# Single-residue edits to a nanobody designed against a Fibrobacteraceae protein

The target was a major paralogous domain-containing protein from Fibrobacteraceae, and the sequence used may represent one domain of it. The site lay mainly on β-strands, where exposed hydrophobic side chains were bordered by charged and polar ones.

Target sequence: MMQKFQTKEEIKNEKPHTTIHRSRRRFRLRRKWLKRHVHRPRDGQTYKTVQIGNQTWMAENLNYETANSYCYEDKPANCHKYGRLYTWAAAMQACPDGWHLPSDAEWETLITAVGGEDVAGLKLKSTSGWYNDGNGTDEYGFSVLPAGYRNGDGDYLNAGKDATFWSSTEYRSYIAYSWNFCSDDETVSSGFLFVASGTPVCEV

The binder was a nanobody (VHH) of 116 residues.

Starting sequence: EVQLVESGGGLVQPGRSLTLSCAASGFTLSGFEVGWYRQAPGKQRELVAAIIRGATDYADSVKGRFTISRDNAKNSIYLQMNSLRPEDTALYYCAAFNPYRKKEYWGQGTQVTVSS

Folding the sequences together gives this model.
């Protein structure tokens, strides 16, 4: 399950290609329109970003190693594939400068911008990696990956079948809101989880 | 018409066991996430145990002593409480939550008193 942070920093759009020149400045221009990315000094990693409506989102799951964050099944290859799984408290503190764990309202804004809950799952899921060909169109480049989650007992569940993102909005003592994507569903659903659960964090 | 009704509370000595039951009526429990909460006098209601998306979790204070279970065919939720301590004394509530409609249903509570 993955959380997205809303960014305070605007990322430039890709430009059309230009004629290739041998100067380093002309190489810089060609590289500038390939992808939008944010480099994070704290973890030394570069993350893709996308603009959806008036919000800028990370299109990759956070992979910043902190206390109370985990790789799925404790396998480092799964951190490379899915990013890390964070408890809610760790997710609330993992936000680098200029980004934050999205609130429930910020998730609702994203979902509305792509056409509402009935279609957001189809439009936001990655084009591959979902169980039983439950892939999305990924037409916004948001690329929801089916990272699964870690429960409070340390069991890992549903990689390939499920992505649920933390919201920064608490529902009740020990329970925070989440937003769920499933392999067998074109929708996205609001939900909640125990804060001790580990989920991926996508920064926005 | 919608009800959750707890039973099985009572006065027990430390170290003994109780089983709490919670019967749902007026709705089908299988679509809901379920839990047990408790409230001691002068304290806020706190989570004891829950089943969310088929996984269980427990408050640290009861881990290894309490077990939550559900029986969807009987439309019921249970809490097995072993090795009871005086600090487990509280009013115990069962709850059912439907996250997609943000509905929550609560029972009226059953009293558990653990004392010599």

Residues are numbered sequentially along each chain, not by an antibody scheme. Every structure and outcome below reflects a computed picture of the interface, and none was measured in a laboratory.

In the starting model, binder Leu47, Ala50, Ile52 and Asp57 gathered around target Phe194, while binder Phe97 rested on target Phe192. Salt bridges joined binder Arg53, Lys102 and Glu104 to target Asp162, Asp104 and Arg172, respectively. Each trial made one edit to the baseline, meaning the best design up to that point, and was compared with it.

## Trial 1: N98S

Binder Asn98, in CDR3, had no consistent contact with the target and was replaced by the smaller serine. The edit was favored by the calculation and entered the baseline.

Ser98 also lacked a consistent partner, but the binder shifted its position. Binder Ile52 reached target Ile175 and binder Arg53 met target Leu193, while binder Leu47 left target Phe194. The benefit was probably indirect, arising from how the loop seated the binder.

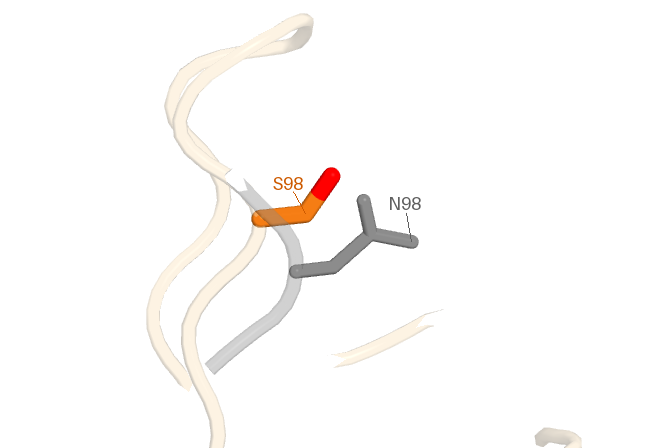
The N98S edit, with the old side chain in gray and the new one in orange; target residues, blue in close-ups, are too distant to appear here. Throughout, dashed lines are the polar contacts of just the one model drawn; the text follows the consensus of the predictions, so the two can differ.

## Trial 2: I52V

In CDR2, binder Ile52 lay against target Ile175, Phe192 and Phe194. Shortening it to valine produced a large predicted loss, and isoleucine was kept.

The variant could not be placed reliably on the target, so its contacts were unknown. Valine is only one carbon smaller, which suggested that this hydrophobic cluster depended on a close fit.

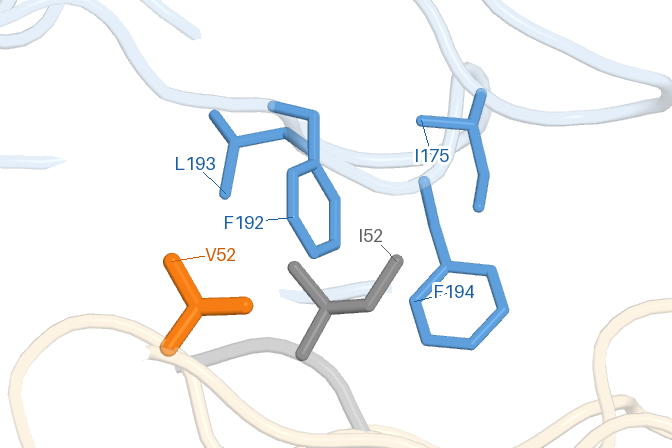
The I52V edit beside target Ile175, Phe192, Leu193 and Phe194.

## Trial 3: E33D

Binder Glu33, a CDR1 residue resting on target Phe192, was changed to aspartate. The variant was predicted to bind more weakly and was set aside.

Asp33 still touched target Phe192, and binder Leu47 gained contact with target Ile175, so the contacts did not explain the loss. Possibly the longer glutamate offered more nonpolar surface to the ring.

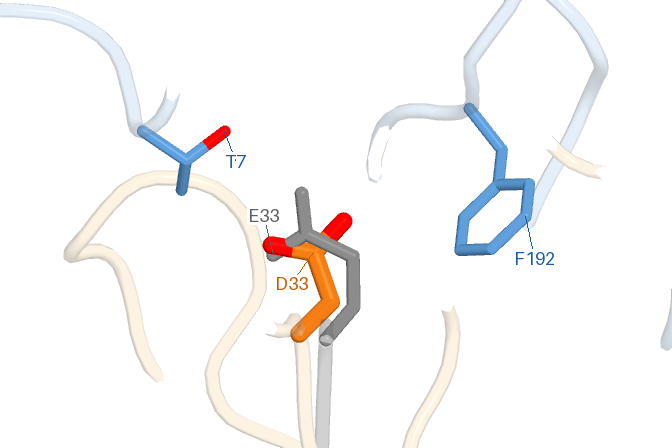
The E33D edit with target Thr7 and Phe192.

## Trial 4: A50W

Tryptophan replaced binder Ala50, a CDR2 residue in contact with target Phe194. The calculation disfavored the edit, leaving the baseline unchanged.

Trp50 spread across target Ile175, Phe192 and Phe194, but binder Tyr37 lost its contact with target Arg172. The bulky ring may have crowded the interface enough to outweigh its added hydrophobic contact.

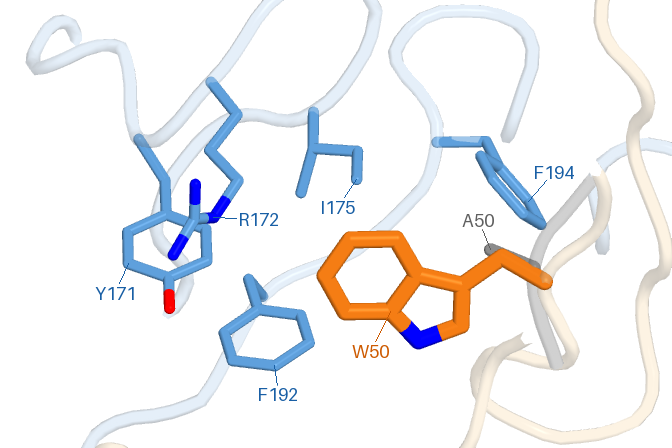
The A50W edit among target Tyr171, Arg172, Ile175, Phe192 and Phe194.

## Trial 5: E33W

Binder Glu33, lying against target Phe192, was next exchanged for tryptophan. This edit was predicted to diminish binding and was not retained.

No dependable arrangement of the complex emerged. An aromatic ring can in principle pair well with phenylalanine, but the results for aspartate and tryptophan together suggested that glutamate's length and slender shape suited the available space.

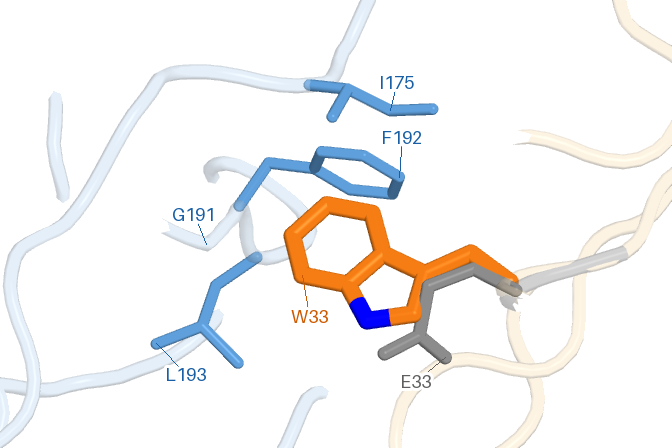
The E33W variant laid onto the earlier design's pose, with target Ile175, Gly191, Phe192 and Leu193.

## Trial 6: I52Y

Tyrosine took the place of binder Ile52, which sat among target Ile175, Phe192 and Phe194. The variant was predicted to bind far more weakly, and the baseline stood.

Its placement on the target was too uncertain to assign contacts. A long, flat ring with a polar tip probably could not fit the space occupied by a compact, branched side chain.

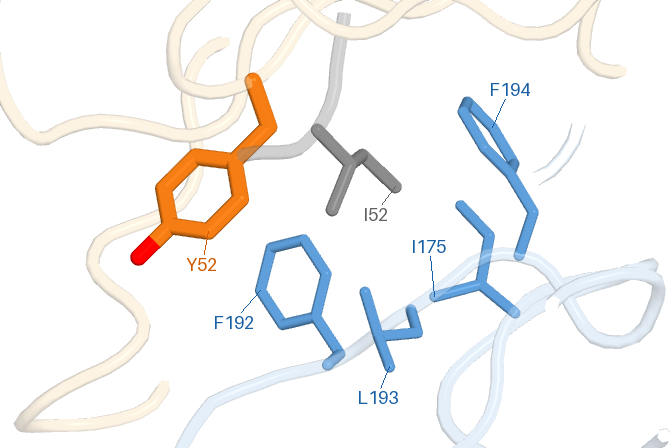
The I52Y variant superimposed on the earlier design's pose, near target Ile175, Phe192, Leu193 and Phe194.

## Trial 7: D57F

Binder Asp57 in CDR2, which touched target Phe194, became phenylalanine. The result was a large predicted gain, and the baseline became N98S+D57F.

Phe57 contacted target Tyr174 as well as Phe194. In CDR3, binder Lys102 gained contact with target Tyr177, and binder Glu104 with target Tyr171. A carboxylate is costly to shield from water, so a nonpolar ring was probably a much better match for this aromatic surface.

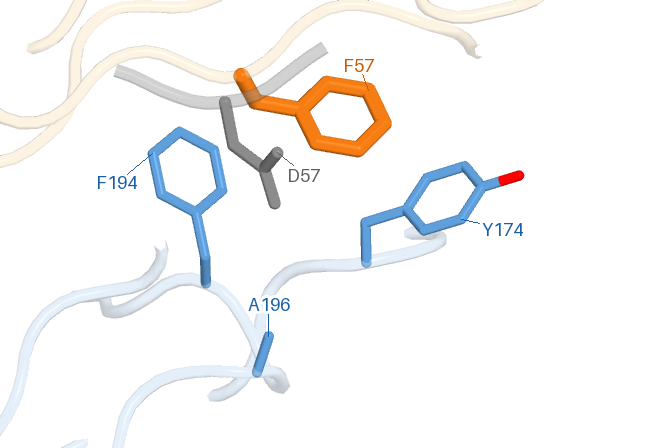
The D57F edit next to target Tyr174, Phe194 and Ala196.

## Trial 8: P99A

In CDR3, binder Pro99 only grazed target Ser190, Gly191 and Phe192. Its replacement by alanine was predicted to boost binding greatly, making N98S+D57F+P99A the baseline.

Ala99 settled against those same target residues and Tyr177. Binder Leu47 met target Tyr174 and binder Phe97 met target Ile175, although the packing that binder Lys102 and Glu104 had gained in the previous trial was lost. Removing the proline ring may have freed the backbone to lie closer to the target strand.

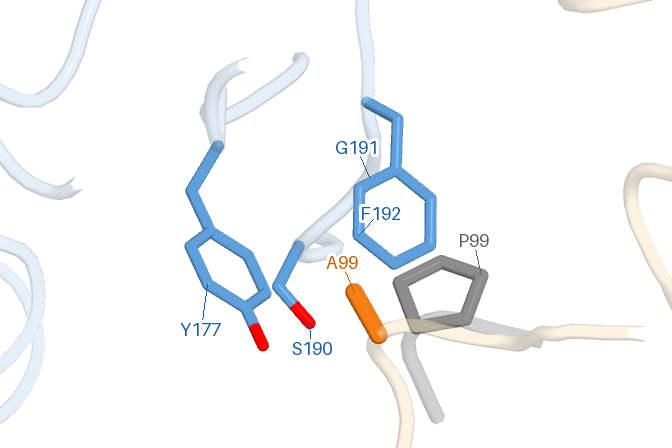
The P99A edit with target Tyr177, Ser190, Gly191 and Phe192.

## Trial 9: F97G

Binder Phe97 in CDR3 lay against target Tyr171, Ile175 and Phe192, and the change to glycine removed its side chain. The edit was disfavored by the calculation and was dropped.

Gly97 made only marginal contact with target Phe192, and the binder moved on the target. The ring probably both covered hydrophobic surface and helped set the binder's orientation; glycine may also have loosened the loop.

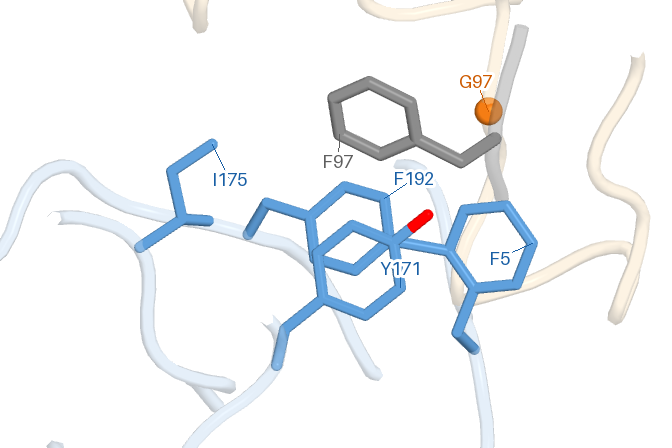
The F97G edit with target Phe5, Tyr171, Ile175 and Phe192.

## Trial 10: A55D

Aspartate was substituted for binder Ala55, a CDR2 residue touching target Phe194. Predicted binding was essentially unchanged, so alanine stayed.

Asp55 kept that contact, formed hydrogen bonds to target Tyr149 and Asn151, and rested against the latter. The new bonds may have done no more than repay the cost of partly removing a charged group from water.

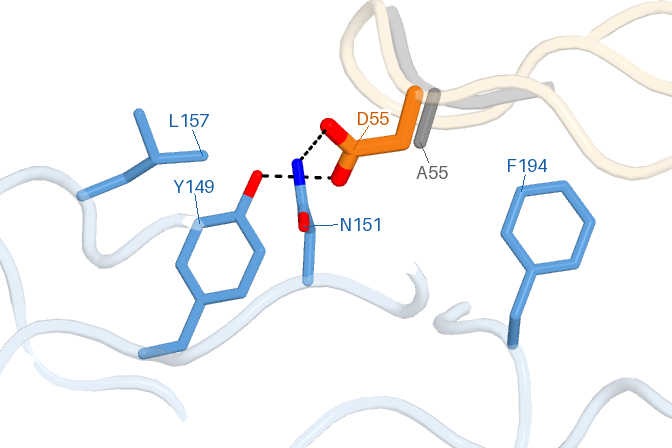
The A55D edit near target Tyr149, Asn151, Leu157 and Phe194.

## Trial 11: I52M

Binder Ile52, in contact with target Ile175, Phe192 and Phe194, was changed to the unbranched methionine. The calculation strongly disfavored this variant, and it was not carried forward.

Met52 retained all of those partners and added target Leu193, so the contacts alone did not account for the outcome. Methionine is more flexible and may have reached the same residues without filling the space between them as snugly.

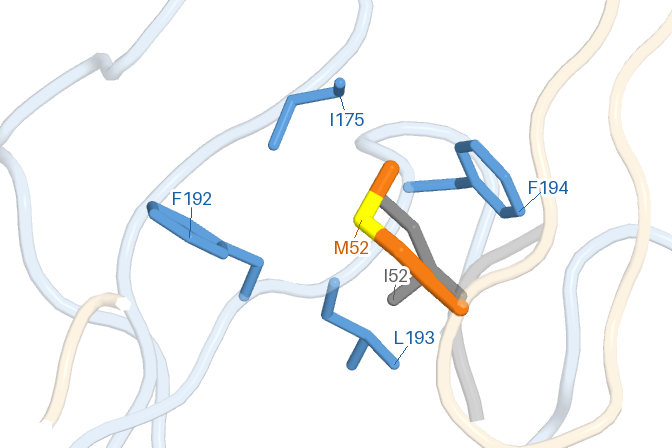
The I52M edit among target Ile175, Phe192, Leu193 and Phe194.

## Trial 12: R53Q

Binder Arg53 in CDR2 formed a salt bridge with target Asp162 and a hydrogen bond to target Thr164, and lay along target Tyr149 and Leu193. Changing it to glutamine was predicted to diminish binding sharply, and arginine was retained.

Gln53 made only a hydrogen bond to the backbone of target Phe192. Renewed contact between binder Lys102 and target Tyr177 did not compensate. Glutamine probably lacked both the reach and the positive charge needed at this polar patch.

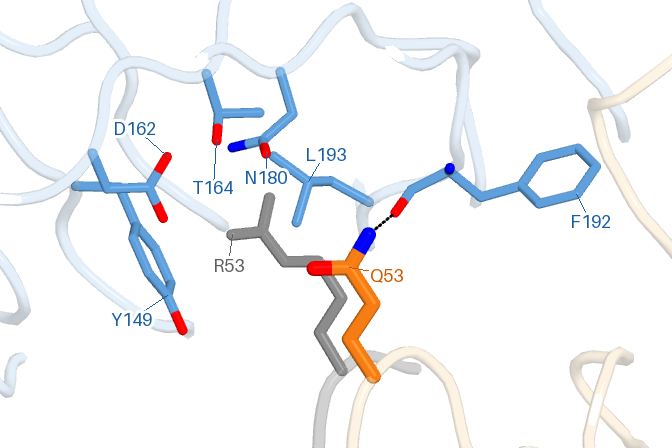
The R53Q edit with target Tyr149, Asp162, Thr164, Asn180, Phe192 and Leu193.

## Trial 13: I52A

Alanine replaced binder Ile52 at its contact with target Ile175, Phe192 and Phe194. A large predicted loss followed, and the baseline was unchanged.

Ala52 reached only target Phe194, and the binder shifted. Binder Arg53 lost target Leu193, while binder Phe97 exchanged target Ile175 for Arg172. Alongside the valine, tyrosine and methionine results, this suggested that isoleucine's particular shape filled the hydrophobic cluster and kept neighboring contacts aligned.

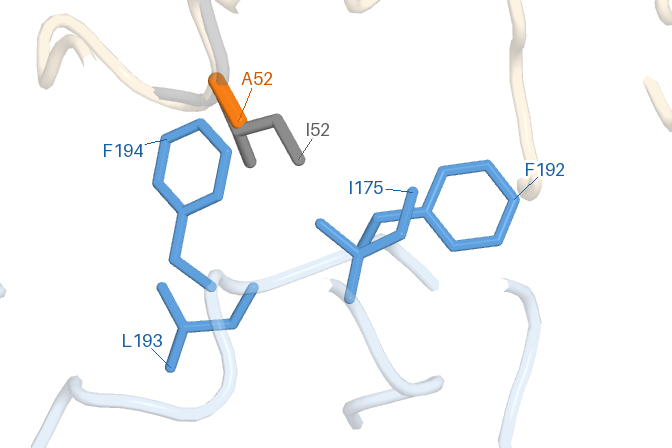
The I52A edit facing target Ile175, Phe192, Leu193 and Phe194.

## Trial 14: S98W

Binder Ser98, which in this baseline lightly brushed target Phe192, was enlarged to tryptophan. The variant was predicted to bind much more weakly, so serine remained.

Trp98 likewise made little contact with target Phe192. Binder Phe97 lost target Ile175, although binder Arg53 gained a hydrogen bond to target Asn180. Since serine had also outranked asparagine, a small residue here probably let CDR3 adopt a shape that suited the target.

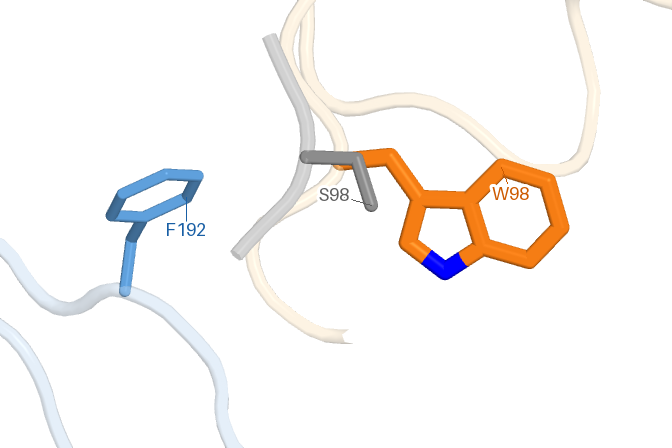
The S98W edit beside target Phe192.

## Trial 15: F57W

Binder Phe57, resting on target Tyr174 and Phe194, was exchanged for tryptophan. The calculation showed no clear preference, and phenylalanine stayed in the baseline.

Trp57 touched the same target residues, with no contacts changed elsewhere. The position appeared to have room for a larger aromatic ring but to offer it no additional partner.

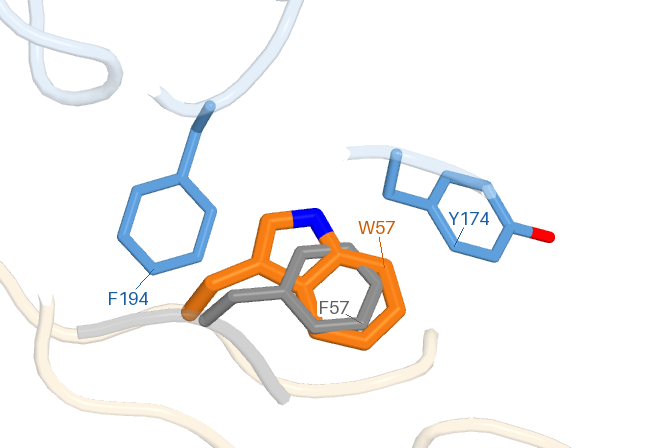
The F57W edit with target Tyr174 and Phe194.

## Trial 16: F57M

Methionine was then substituted for binder Phe57 at its contact with target Tyr174 and Phe194. This gave a predicted loss, and the edit was not kept.

Met57 preserved both contacts, and binder Arg53 gained a hydrogen bond to target Asn180, so no missing partner explained the result. With phenylalanine and tryptophan ranking alike, and methionine and aspartate each below phenylalanine, a broad aromatic face seemed to matter beyond hydrophobicity alone.

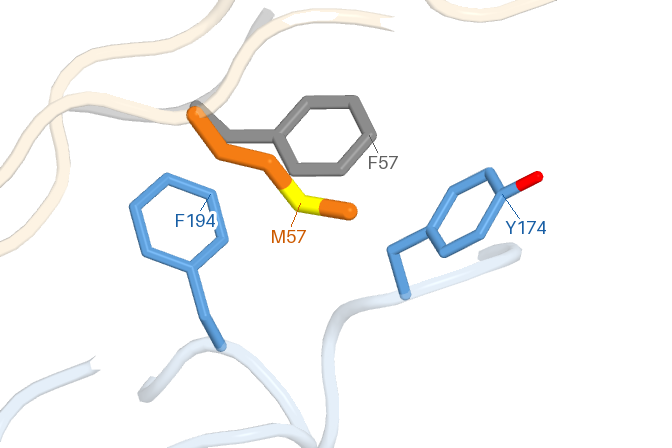
The F57M edit against target Tyr174 and Phe194.

## Trial 17: E104T

Binder Glu104 in CDR3 formed a hydrogen bond to target Tyr171 and a salt bridge with target Arg172. Replacing it with threonine left predicted binding about the same, and glutamate was kept.

Thr104 maintained the hydrogen bond but lost the salt bridge, while binder Arg53 gained a hydrogen bond to target Asn180. Either the charge pair contributed little, as is common where water competes, or other adjustments offset its loss.

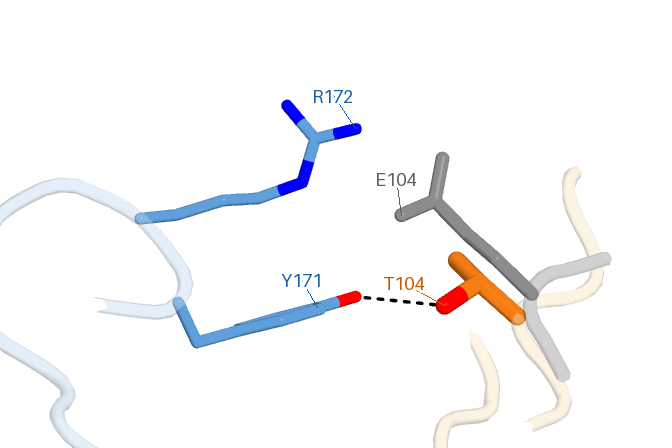
The E104T edit next to target Tyr171 and Arg172.

## The final design: N98S+D57F+P99A

The highest-ranked design carried N98S+D57F+P99A. It was predicted to bind far more tightly than the starting design, and its interface was modelled with confidence.

Final sequence: EVQLVESGGGLVQPGRSLTLSCAASGFTLSGFEVGWYRQAPGKQRELVAAIIRGATFYADSVKGRFTISRDNAKNSIYLQMNSLRPEDTALYYCAAFSAYRKKEYWGQGTQVTVSS

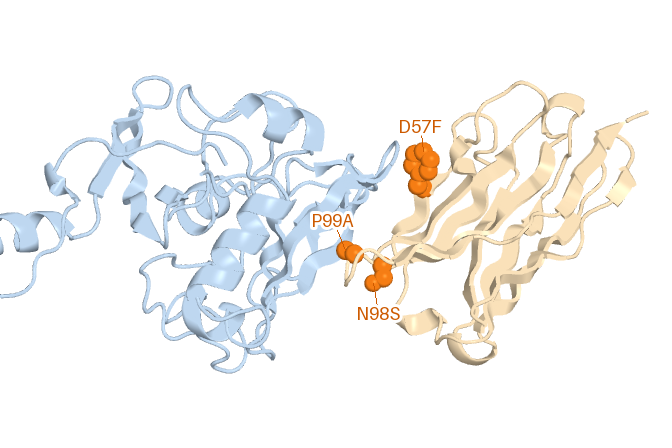
The whole final complex, with the target in pale blue, the binder in pale orange and the side chains that differ from the start as orange spheres.

## What the target wants from a binder

The predictions favored closely fitted coverage of the hydrophobic surface formed by target Tyr174, Ile175, Phe192 and Phe194. On the binder, this meant isoleucine at position 52, an aromatic ring at 57 and phenylalanine at 97. Beside that surface, they favored binder Arg53, whose long, charged side chain reached target Asp162 and Thr164.

Small side chains were preferred at binder positions 50, 98 and 99, with Ala99 lying close against the target strand, and glutamate outranked both alternatives at 33. Binder positions 55 and 104 each tolerated the one substitution tried, so neither added hydrogen bonds nor a lost salt bridge necessarily changed predicted binding.

The calculations argued against reshaping binder Ile52, even conservatively, and against giving up Arg53 or the rings at 57 and 97. They also disfavored proline at 99 and tryptophan at 33, 50 or 98. Touching more of the target was not sufficient for a predicted gain; the side chain's shape apparently had to suit its position as well.